Substitutions in an antibody Fv against a STAS domain protein

The target was a STAS domain-containing protein from Actinomycetes: MGLAGARGVVRLVNTSGRGVLCLAGDVTEQVVAEFHTDHGREPHPVDAVDAGSVTAPSPAALDLVLDHLDAAARQGRVITVRRSPAVVRLLATARRT

The starting Fv, numbered sequentially along each chain, was: VH: QVQLVQSGAEVKKPGSSVKVSCKASGGDFDVSVISWVRQAPGQGLEYLGWILVLRGTTKYNEKFKGRVTITADKSTSTAYMELSSLRSEDTAVYYCARESLLEDPNGDTDEYWGQGTMVTVSS VL: DVVMTQSPLSLPVTLGQPASISCRSSQSLSYSDGDQYLYWFQQRPGQSPRRLIYKGSNRDSGVPDRFSGSGSGTDFTLKISRVEAEDVGVYYCMQTYQSPYTFGQGTKLEIK

The predicted pose of the binder on its target:
């Protein structure tokens, strides 16, 4: 059924000493679970989160992002997220009762 | 557009506490950092601490260790800063500032400041 | 704490002329990602601060292009190419490289 979104990926990327948690495509619960299998469940030290190419984030994808923001915050660092329209919509939905 | 409206001026006695509120309208309060900064009369800016609103994680300037508490209430989009054991040197304008954690395509995050709250501590 | 030192502390400028403000940190503000964790703020008389420059050299939305930030490591500069009357105020640099975040002392810009 169409091209609603390519199967997603989550990667830890190090570019010139900059650690980035990158998410793209349709980031399902299974995609997040595979990431945890490959990298463990503990948040990794990163300098940024890039979710700009996410087409469909799951609640698990949101949790993954927030866990990394919170882990950085506990270390005294505020990091930011490159957003996509899909991520913005999910965050708006998550705020509702 | 985002607005931050702070509670009104307060006059306090030494040894008491003050709690300043900062109400946000517009924007994505939950996915933001709220910072508190003060400015004594005729002086520069001094950072108190911040809160990552969604999960409630805080970081404080150790200079104020044990005297500053920063909280947020997502249901009312309001952040609070409480400073206890007030001293005359705590007399200052207290500002809140909000920065979104969500970057636009250029990497810019929206940042806004409240109007400030004068807290005067006098015996 | 990271100490931020601004110079000059007072900067009288003739309208239409350039202005330059220096900020030096007690340690490098260059992070492993190459970003400079240095910010510039403007506080006009009687107003709240306003961010002008983020991460060393990036102009905030709505900030006139006569403002520019440069520098890296421990030495940073805010420049105003042609000072206008509305530029009167106090300018602060701030680091977010490590907690607690700290400001410079401020530079008061005046039209002479």
């Amino acid at each position: 059924m169409g091209l609603a979104g390519a199967r997603g990926v989550v990667r830890l990327v190090n570019t010139s000493g900059r650690g980035v948690l990158c998410l793209a495509g349709d980031v399902t619960e299974q995609v997040v679970a595979e990431f945890h299998t490959d990298h463990g469940r503990e948040p990794h030290p990163v300098d940024a989160v890039d979710a700009g190419s996410v087409t469909a984030p799951s609640p698990a994808a949101l949790d993954l992002v927030l866990d990394h923001l919170d882990a950085a915050a506990r270390q005294g660092r505020v990091i930011t997220v490159r957003r996509s329209p899909a991520v913005v919509r999910l965050l708006a939905t998550a705020r509702r009762t | 557009q985002v607005q931050l409206v702070q509670s009104g001026a307060e006059v306090k006695k030494p040894g008491s506490s003050v709690k300043v509120s900062c109400k946000a309208s517009g924007g994505d309060f939950d996915v933001s950092v709220i910072s508190w900064v003060r400015q004594a009369p005729g002086q520069g800016l001094e950072y108190l601490g911040w809160i990552l609103v969604l999960r409630g994680t805080t970081k404080y300037n150790e200079k104020f260790k044990g005297r500053v508490t920063i909280t947020a209430d997502k249901s009312t989009s309001t952040a609070y800063m409480e400073l206890s054991s007030l001293r005359s040197e705590d007399t200052a304008v207290y500002y809140c500032a909000r920065e979104s954690l969500l970057e636009d395509p250029n990497g810019d995050t929206d940042e806004y400041w409240g109007q400030g709250t004068m807290v005067t501590v006098s015996s | 704490d990271v100490v931020m030192t601004q110079s000059p502390l007072s900067l009288p400028v003739t309208l239409g002329q350039p202005a330059s403000i220096s900020c030096r940190s007690s340690q490098s503000l260059s992070y492993s990602d190459g970003d400079q964790y240095l910010y510039w703020f403007q506080q006009r008389p009687g107003q709240s601060p306003r961010r002008l420059i983020y991460k060393g050299s990036n102009r905030d939305s709505g900030v006139p292009d006569r403002f520019s930030g440069s520098g890296s490591g421990t030495d940073f500069t805010l420049k105003i190419s042609r000072v206008e009357a509305e530029d009167v105020g106090v300018y602060y640099c701030m680091q977010t490289y490590q907690s607690p975040y700290t400001f410079g002392q401020g530079t008061k810009l005046e039209i002479k």

All structures and binding effects here are model predictions, and experiments might show something different.

The first trial made the light-chain substitution S99N, and predicted binding came out much stronger than for the starting design. In CDR-L3, serine had made no steady contact with the target, whereas asparagine formed a hydrogen bond to the backbone of target G76, probably thanks to its longer reach. Salt bridges also appeared between light-chain D33 and target R77, and between light-chain D35 and target R18. This variant became the incumbent, the best design so far and the basis for the next trial.

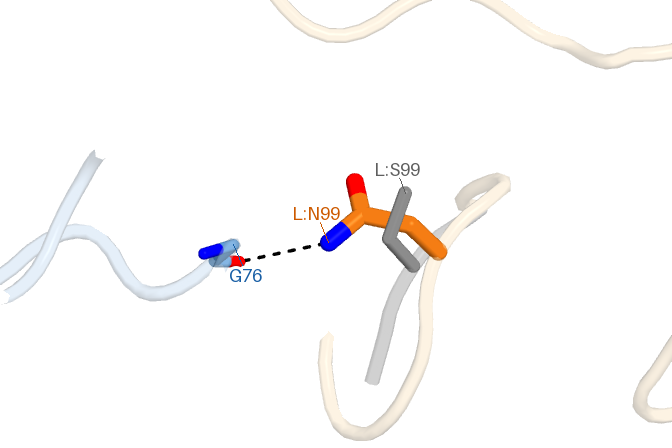
Light-chain S99N is shown near target G76, with the old side chain gray, the new one orange and the target blue. The close-ups each come from a single predicted structure, whose polar contacts are dashed; a bond that most other predictions lack is treated as absent in the text.

With heavy-chain D30F in place, predicted binding rose. The CDR-H1 aspartate had formed a salt bridge with target R95. Phenylalanine gave that up but still lay against R95 and also reached target L66, while heavy-chain L101 gained contact with target V78 and T80. Covering nonpolar surface was apparently worth more here than the charge pair. D30F was carried forward.

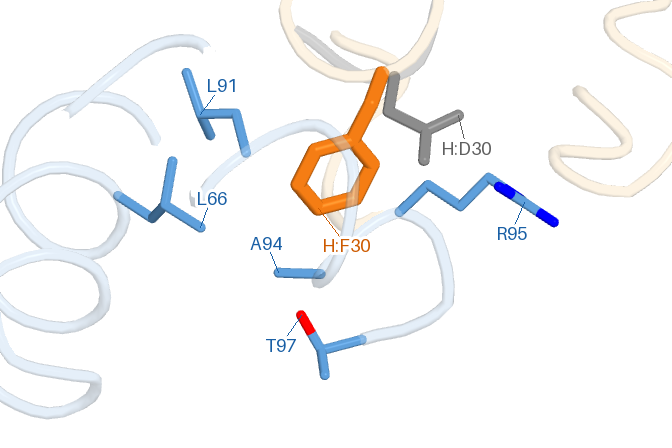
Heavy-chain D30F is shown with target L66, L91, A94, R95 and T97.

The binder bearing heavy-chain E99L was predicted to perform like the incumbent. This CDR-H3 glutamate had no lasting target contact, and leucine only grazed target V78. A new hydrogen bond from the backbone of heavy-chain G27 to target R95 brought no evident benefit, and E99 stayed.

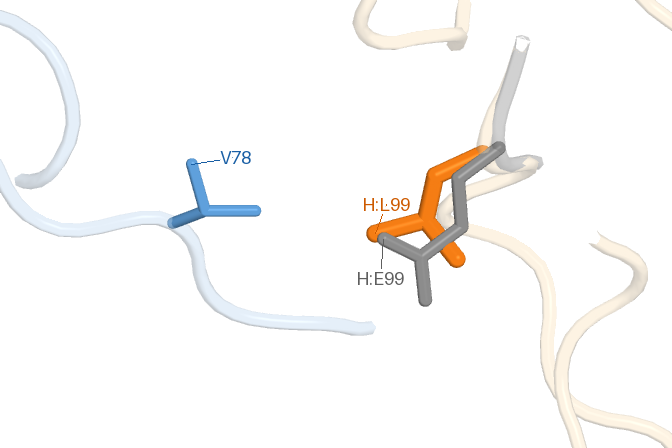
Heavy-chain E99L is shown with target V78.

With heavy-chain D28I, modelled binding came out stronger than for the incumbent. Aspartate at this CDR-H1 position had not engaged the target steadily, but isoleucine rested against L91 on a target helix. That hydrophobic pairing seemingly outweighed the contacts lost between heavy-chain F30 and target L66 and between heavy-chain L102 and target V81. D28I joined the incumbent.

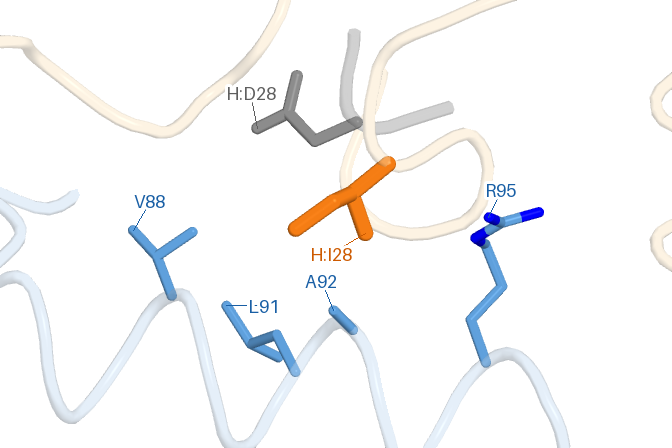
Heavy-chain D28I is shown with target V88, L91, A92 and R95.

With heavy-chain V31M in place, computed binding stayed level. The CDR-H1 valine had touched target L91, and the longer methionine added target L66 and L69. Heavy-chain I28 also reached target A92, but heavy-chain L52 lost target L69, and heavy-chain L101 lost target V78 and T80. Gains and losses may have cancelled, and valine was retained.

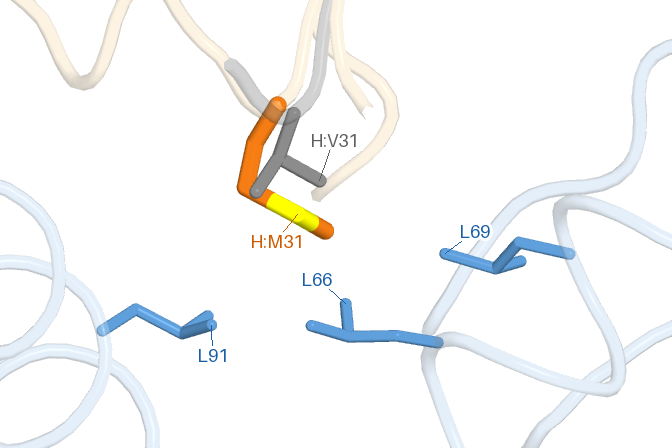
Heavy-chain V31M is shown with target L66, L69 and L91.

The binder bearing heavy-chain F29W matched the incumbent in the predictions. Phenylalanine had only brushed target R95, and tryptophan made no steady contact, while heavy-chain V31 lost touch with target L91. This CDR-H1 side chain seemed to contribute little directly, and the substitution was dropped.

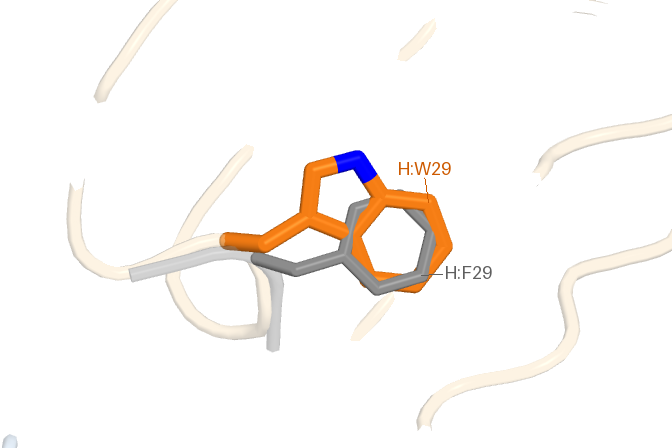
Heavy-chain F29W is shown with no target residue close enough to draw.

With heavy-chain K59H, predicted binding came out about equal to the incumbent's. In CDR-H2, both residues lay against target G76, and histidine traded lysine's hydrogen bond to the backbone of target R74 for one to that of A73. The exchange looked even, and K59 remained.

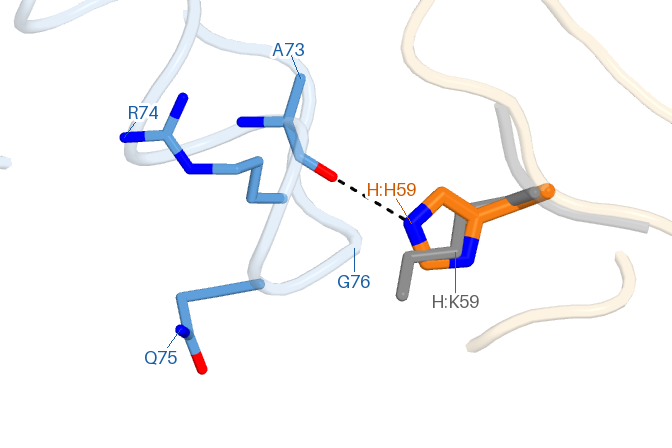
Heavy-chain K59H is shown with target A73, R74, Q75 and G76.

With heavy-chain L54I in place, modelled binding held steady. Isoleucine kept the CDR-H2 leucine's contact with target L66 and added L69, and heavy-chain F30 regained target L66. These extra contacts gave no clear advantage, so the incumbent stood.

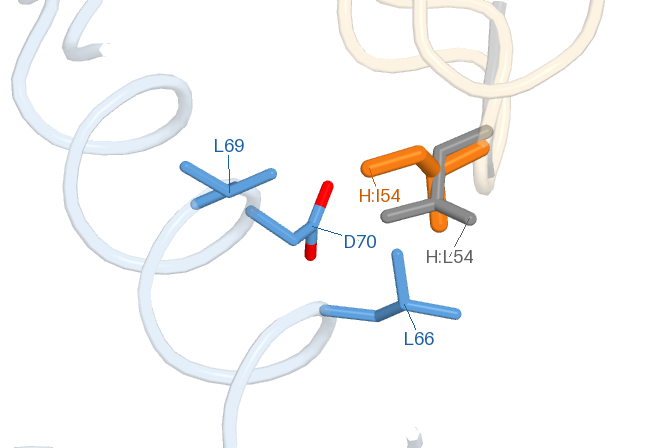
Heavy-chain L54I is shown with target L66, L69 and D70.

The binder bearing light-chain Y31W was computed to do about as well as the incumbent. Either CDR-L1 ring lay against target R77, as aromatic rings often do with arginine. Tryptophan added a hydrogen bond to target D47, which perhaps merely replaced one to water. Tyrosine was kept.

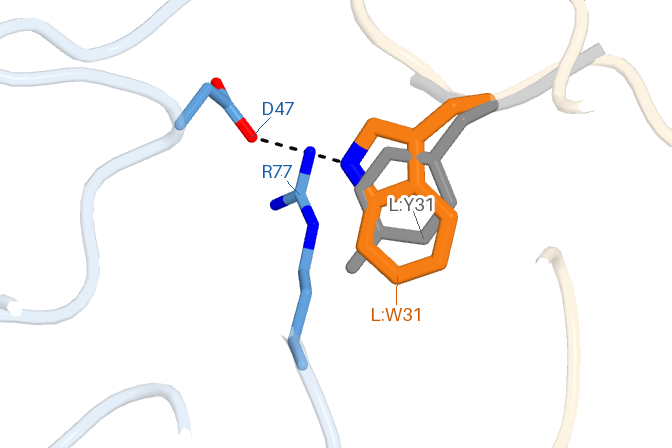
Light-chain Y31W is shown with target D47 and R77.

With heavy-chain R55H, predicted binding came out much the same as the incumbent's. The CDR-H2 arginine had formed salt bridges with target D67 and D70 but sat near the like charge of target R74. Histidine kept only a contact with D70, while heavy-chain I28 gained target A92. Relief of repulsion may have offset the lost bridges. R55 stayed.

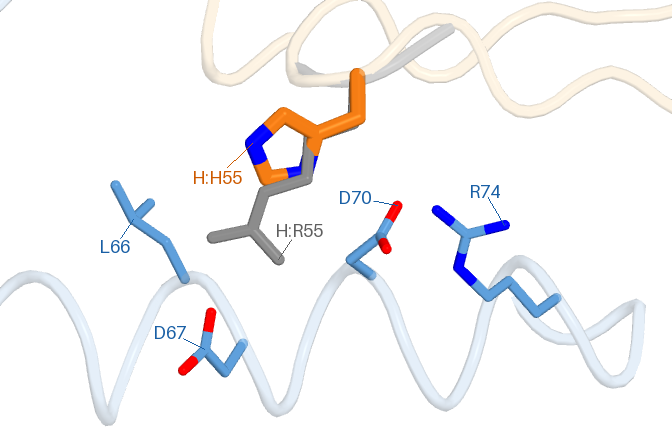
Heavy-chain R55H is shown with target L66, D67, D70 and R74.

With light-chain D35S in place, expected binding stayed level. Serine lost the CDR-L1 aspartate's salt bridge to target R18, and light-chain D33 no longer rested against that arginine. Light-chain Y31 left target R77 and formed hydrogen bonds to target R18 and D47, possibly compensating. The substitution was not kept.

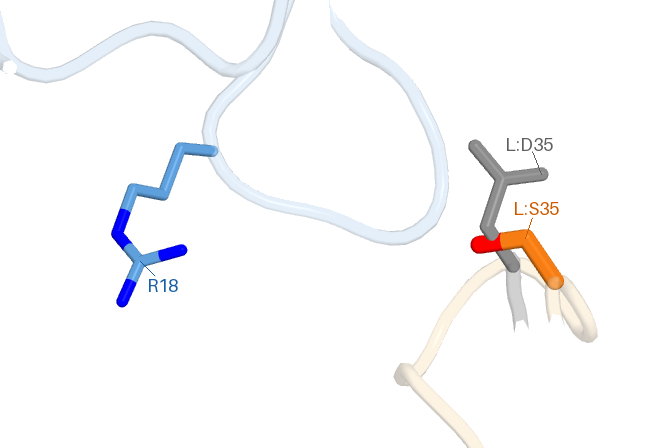
Light-chain D35S is shown with target R18.

The binder bearing light-chain Y37F performed like the incumbent in the model. Removing the hydroxyl removed a hydrogen bond to target R77, and light-chain D33 lost its contacts with target R77 and D47. CDR-L1 again appeared to compensate, with hydrogen bonds from light-chain Y31 to target D47 and from light-chain S32 to the backbone of target G17. Y37 remained.

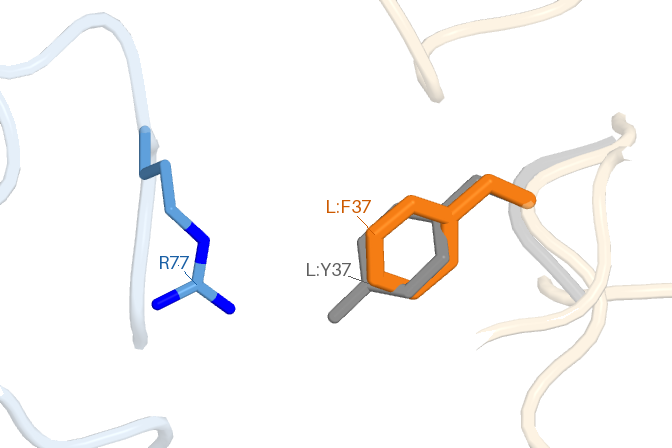
Light-chain Y37F is shown with target R77.

With heavy-chain L101Y, predicted binding came out far weaker than for the incumbent. Tyrosine preserved this CDR-H3 position's backbone hydrogen bond with target V81, but lay against target L69 and V81 instead of V78 and T80. Heavy-chain I28, E103 and T109 lost their packing with target L91, V81 and T80, respectively. New contacts from heavy-chain R55 to target D63 and L66, and from heavy-chain L102 to target V81, did not make up the difference. The bulky ring may have shifted the fit across the interface, and it was rejected.

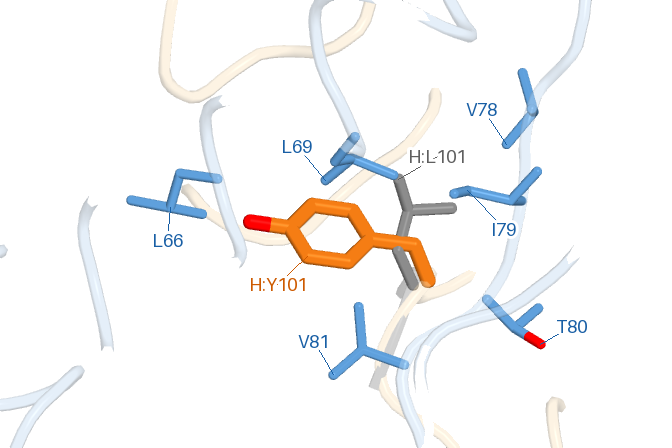
Heavy-chain L101Y is shown with target L66, L69, V78, I79, T80 and V81.

With heavy-chain L54W in place, computed binding was essentially unchanged. Tryptophan kept target L66 and reached R96, while heavy-chain I28, V31 and L52 gained target A92, L66 and D70, respectively. However, the backbone of heavy-chain L102 lost its hydrogen bond to target R83. Taken with L54I, this suggested a position tolerant of different hydrophobic shapes. Leucine stayed.

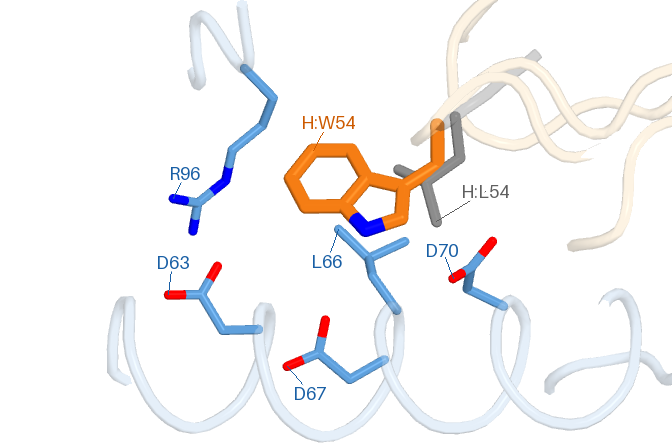
Heavy-chain L54W is shown with target D63, L66, D67, D70 and R96.

The binder bearing heavy-chain L101T was predicted to perform on a par with the incumbent. Threonine kept the backbone hydrogen bond with target V81 and touched target L69 instead of V78 and T80, while heavy-chain V31 lost target L91. Tyrosine had also given up V78 and T80, so its penalty more plausibly came from bulk than from that loss. L101 was retained.

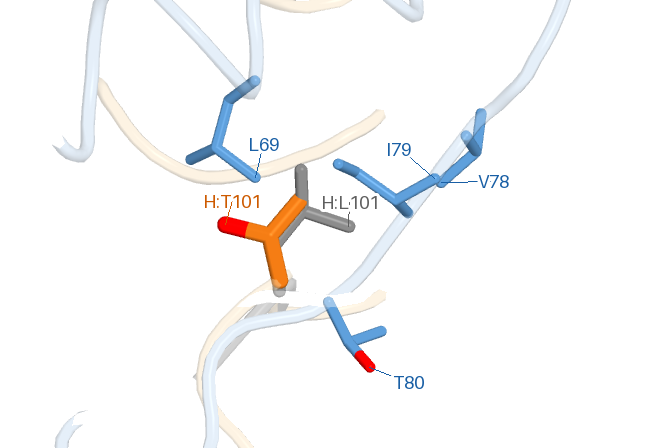
Heavy-chain L101T is shown with target L69, V78, I79 and T80.

The best design overall combined light-chain S99N with heavy-chain D28I/D30F. Its interface was modelled with confidence, and its predicted binding was far stronger than that of the starting design.

Its sequence was: VH: QVQLVQSGAEVKKPGSSVKVSCKASGGIFFVSVISWVRQAPGQGLEYLGWILVLRGTTKYNEKFKGRVTITADKSTSTAYMELSSLRSEDTAVYYCARESLLEDPNGDTDEYWGQGTMVTVSS VL: DVVMTQSPLSLPVTLGQPASISCRSSQSLSYSDGDQYLYWFQQRPGQSPRRLIYKGSNRDSGVPDRFSGSGSGTDFTLKISRVEAEDVGVYYCMQTYQNPYTFGQGTKLEIK

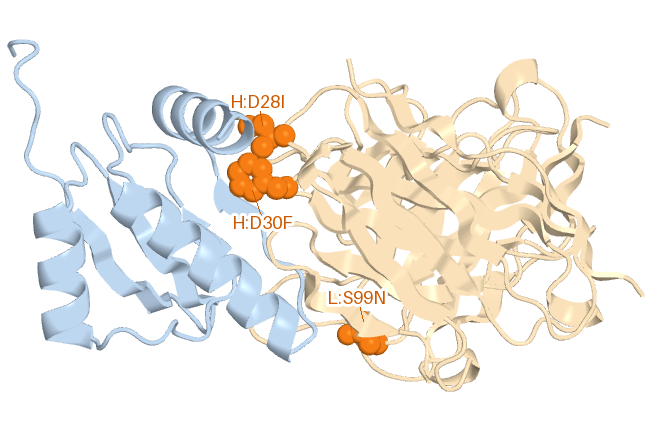
The final complex is shown with the target pale blue, the binder pale orange and the side chains that differ from the start as orange spheres.

For this target, the predictions favored hydrophobic side chains over aspartate at heavy-chain 28 and 30, against the target helix carrying L91 and R95. They most strongly rewarded asparagine at light-chain 99, a polar side chain able to reach the backbone of target G76. Alongside these, heavy-chain L101 and E103 formed backbone hydrogen bonds with the target strand at V81, while heavy-chain V33, W50 and L52, none of them varied, covered target L69, A73, G76 and V78.

The predictions were more permissive elsewhere. Heavy-chain 54 accepted each hydrophobic residue tried beside target L66, and heavy-chain 55 and 59 each accepted histidine. Acidic and aromatic CDR-L1 residues met target R18 and R77, though neither the charge of light-chain D35 nor the hydroxyl of light-chain Y37 was needed individually. Extra size at heavy-chain 29, 31 or 54 brought no predicted gain. The change to avoid was a large ring such as tyrosine at heavy-chain 101, where the predictions favored the smaller leucine or threonine.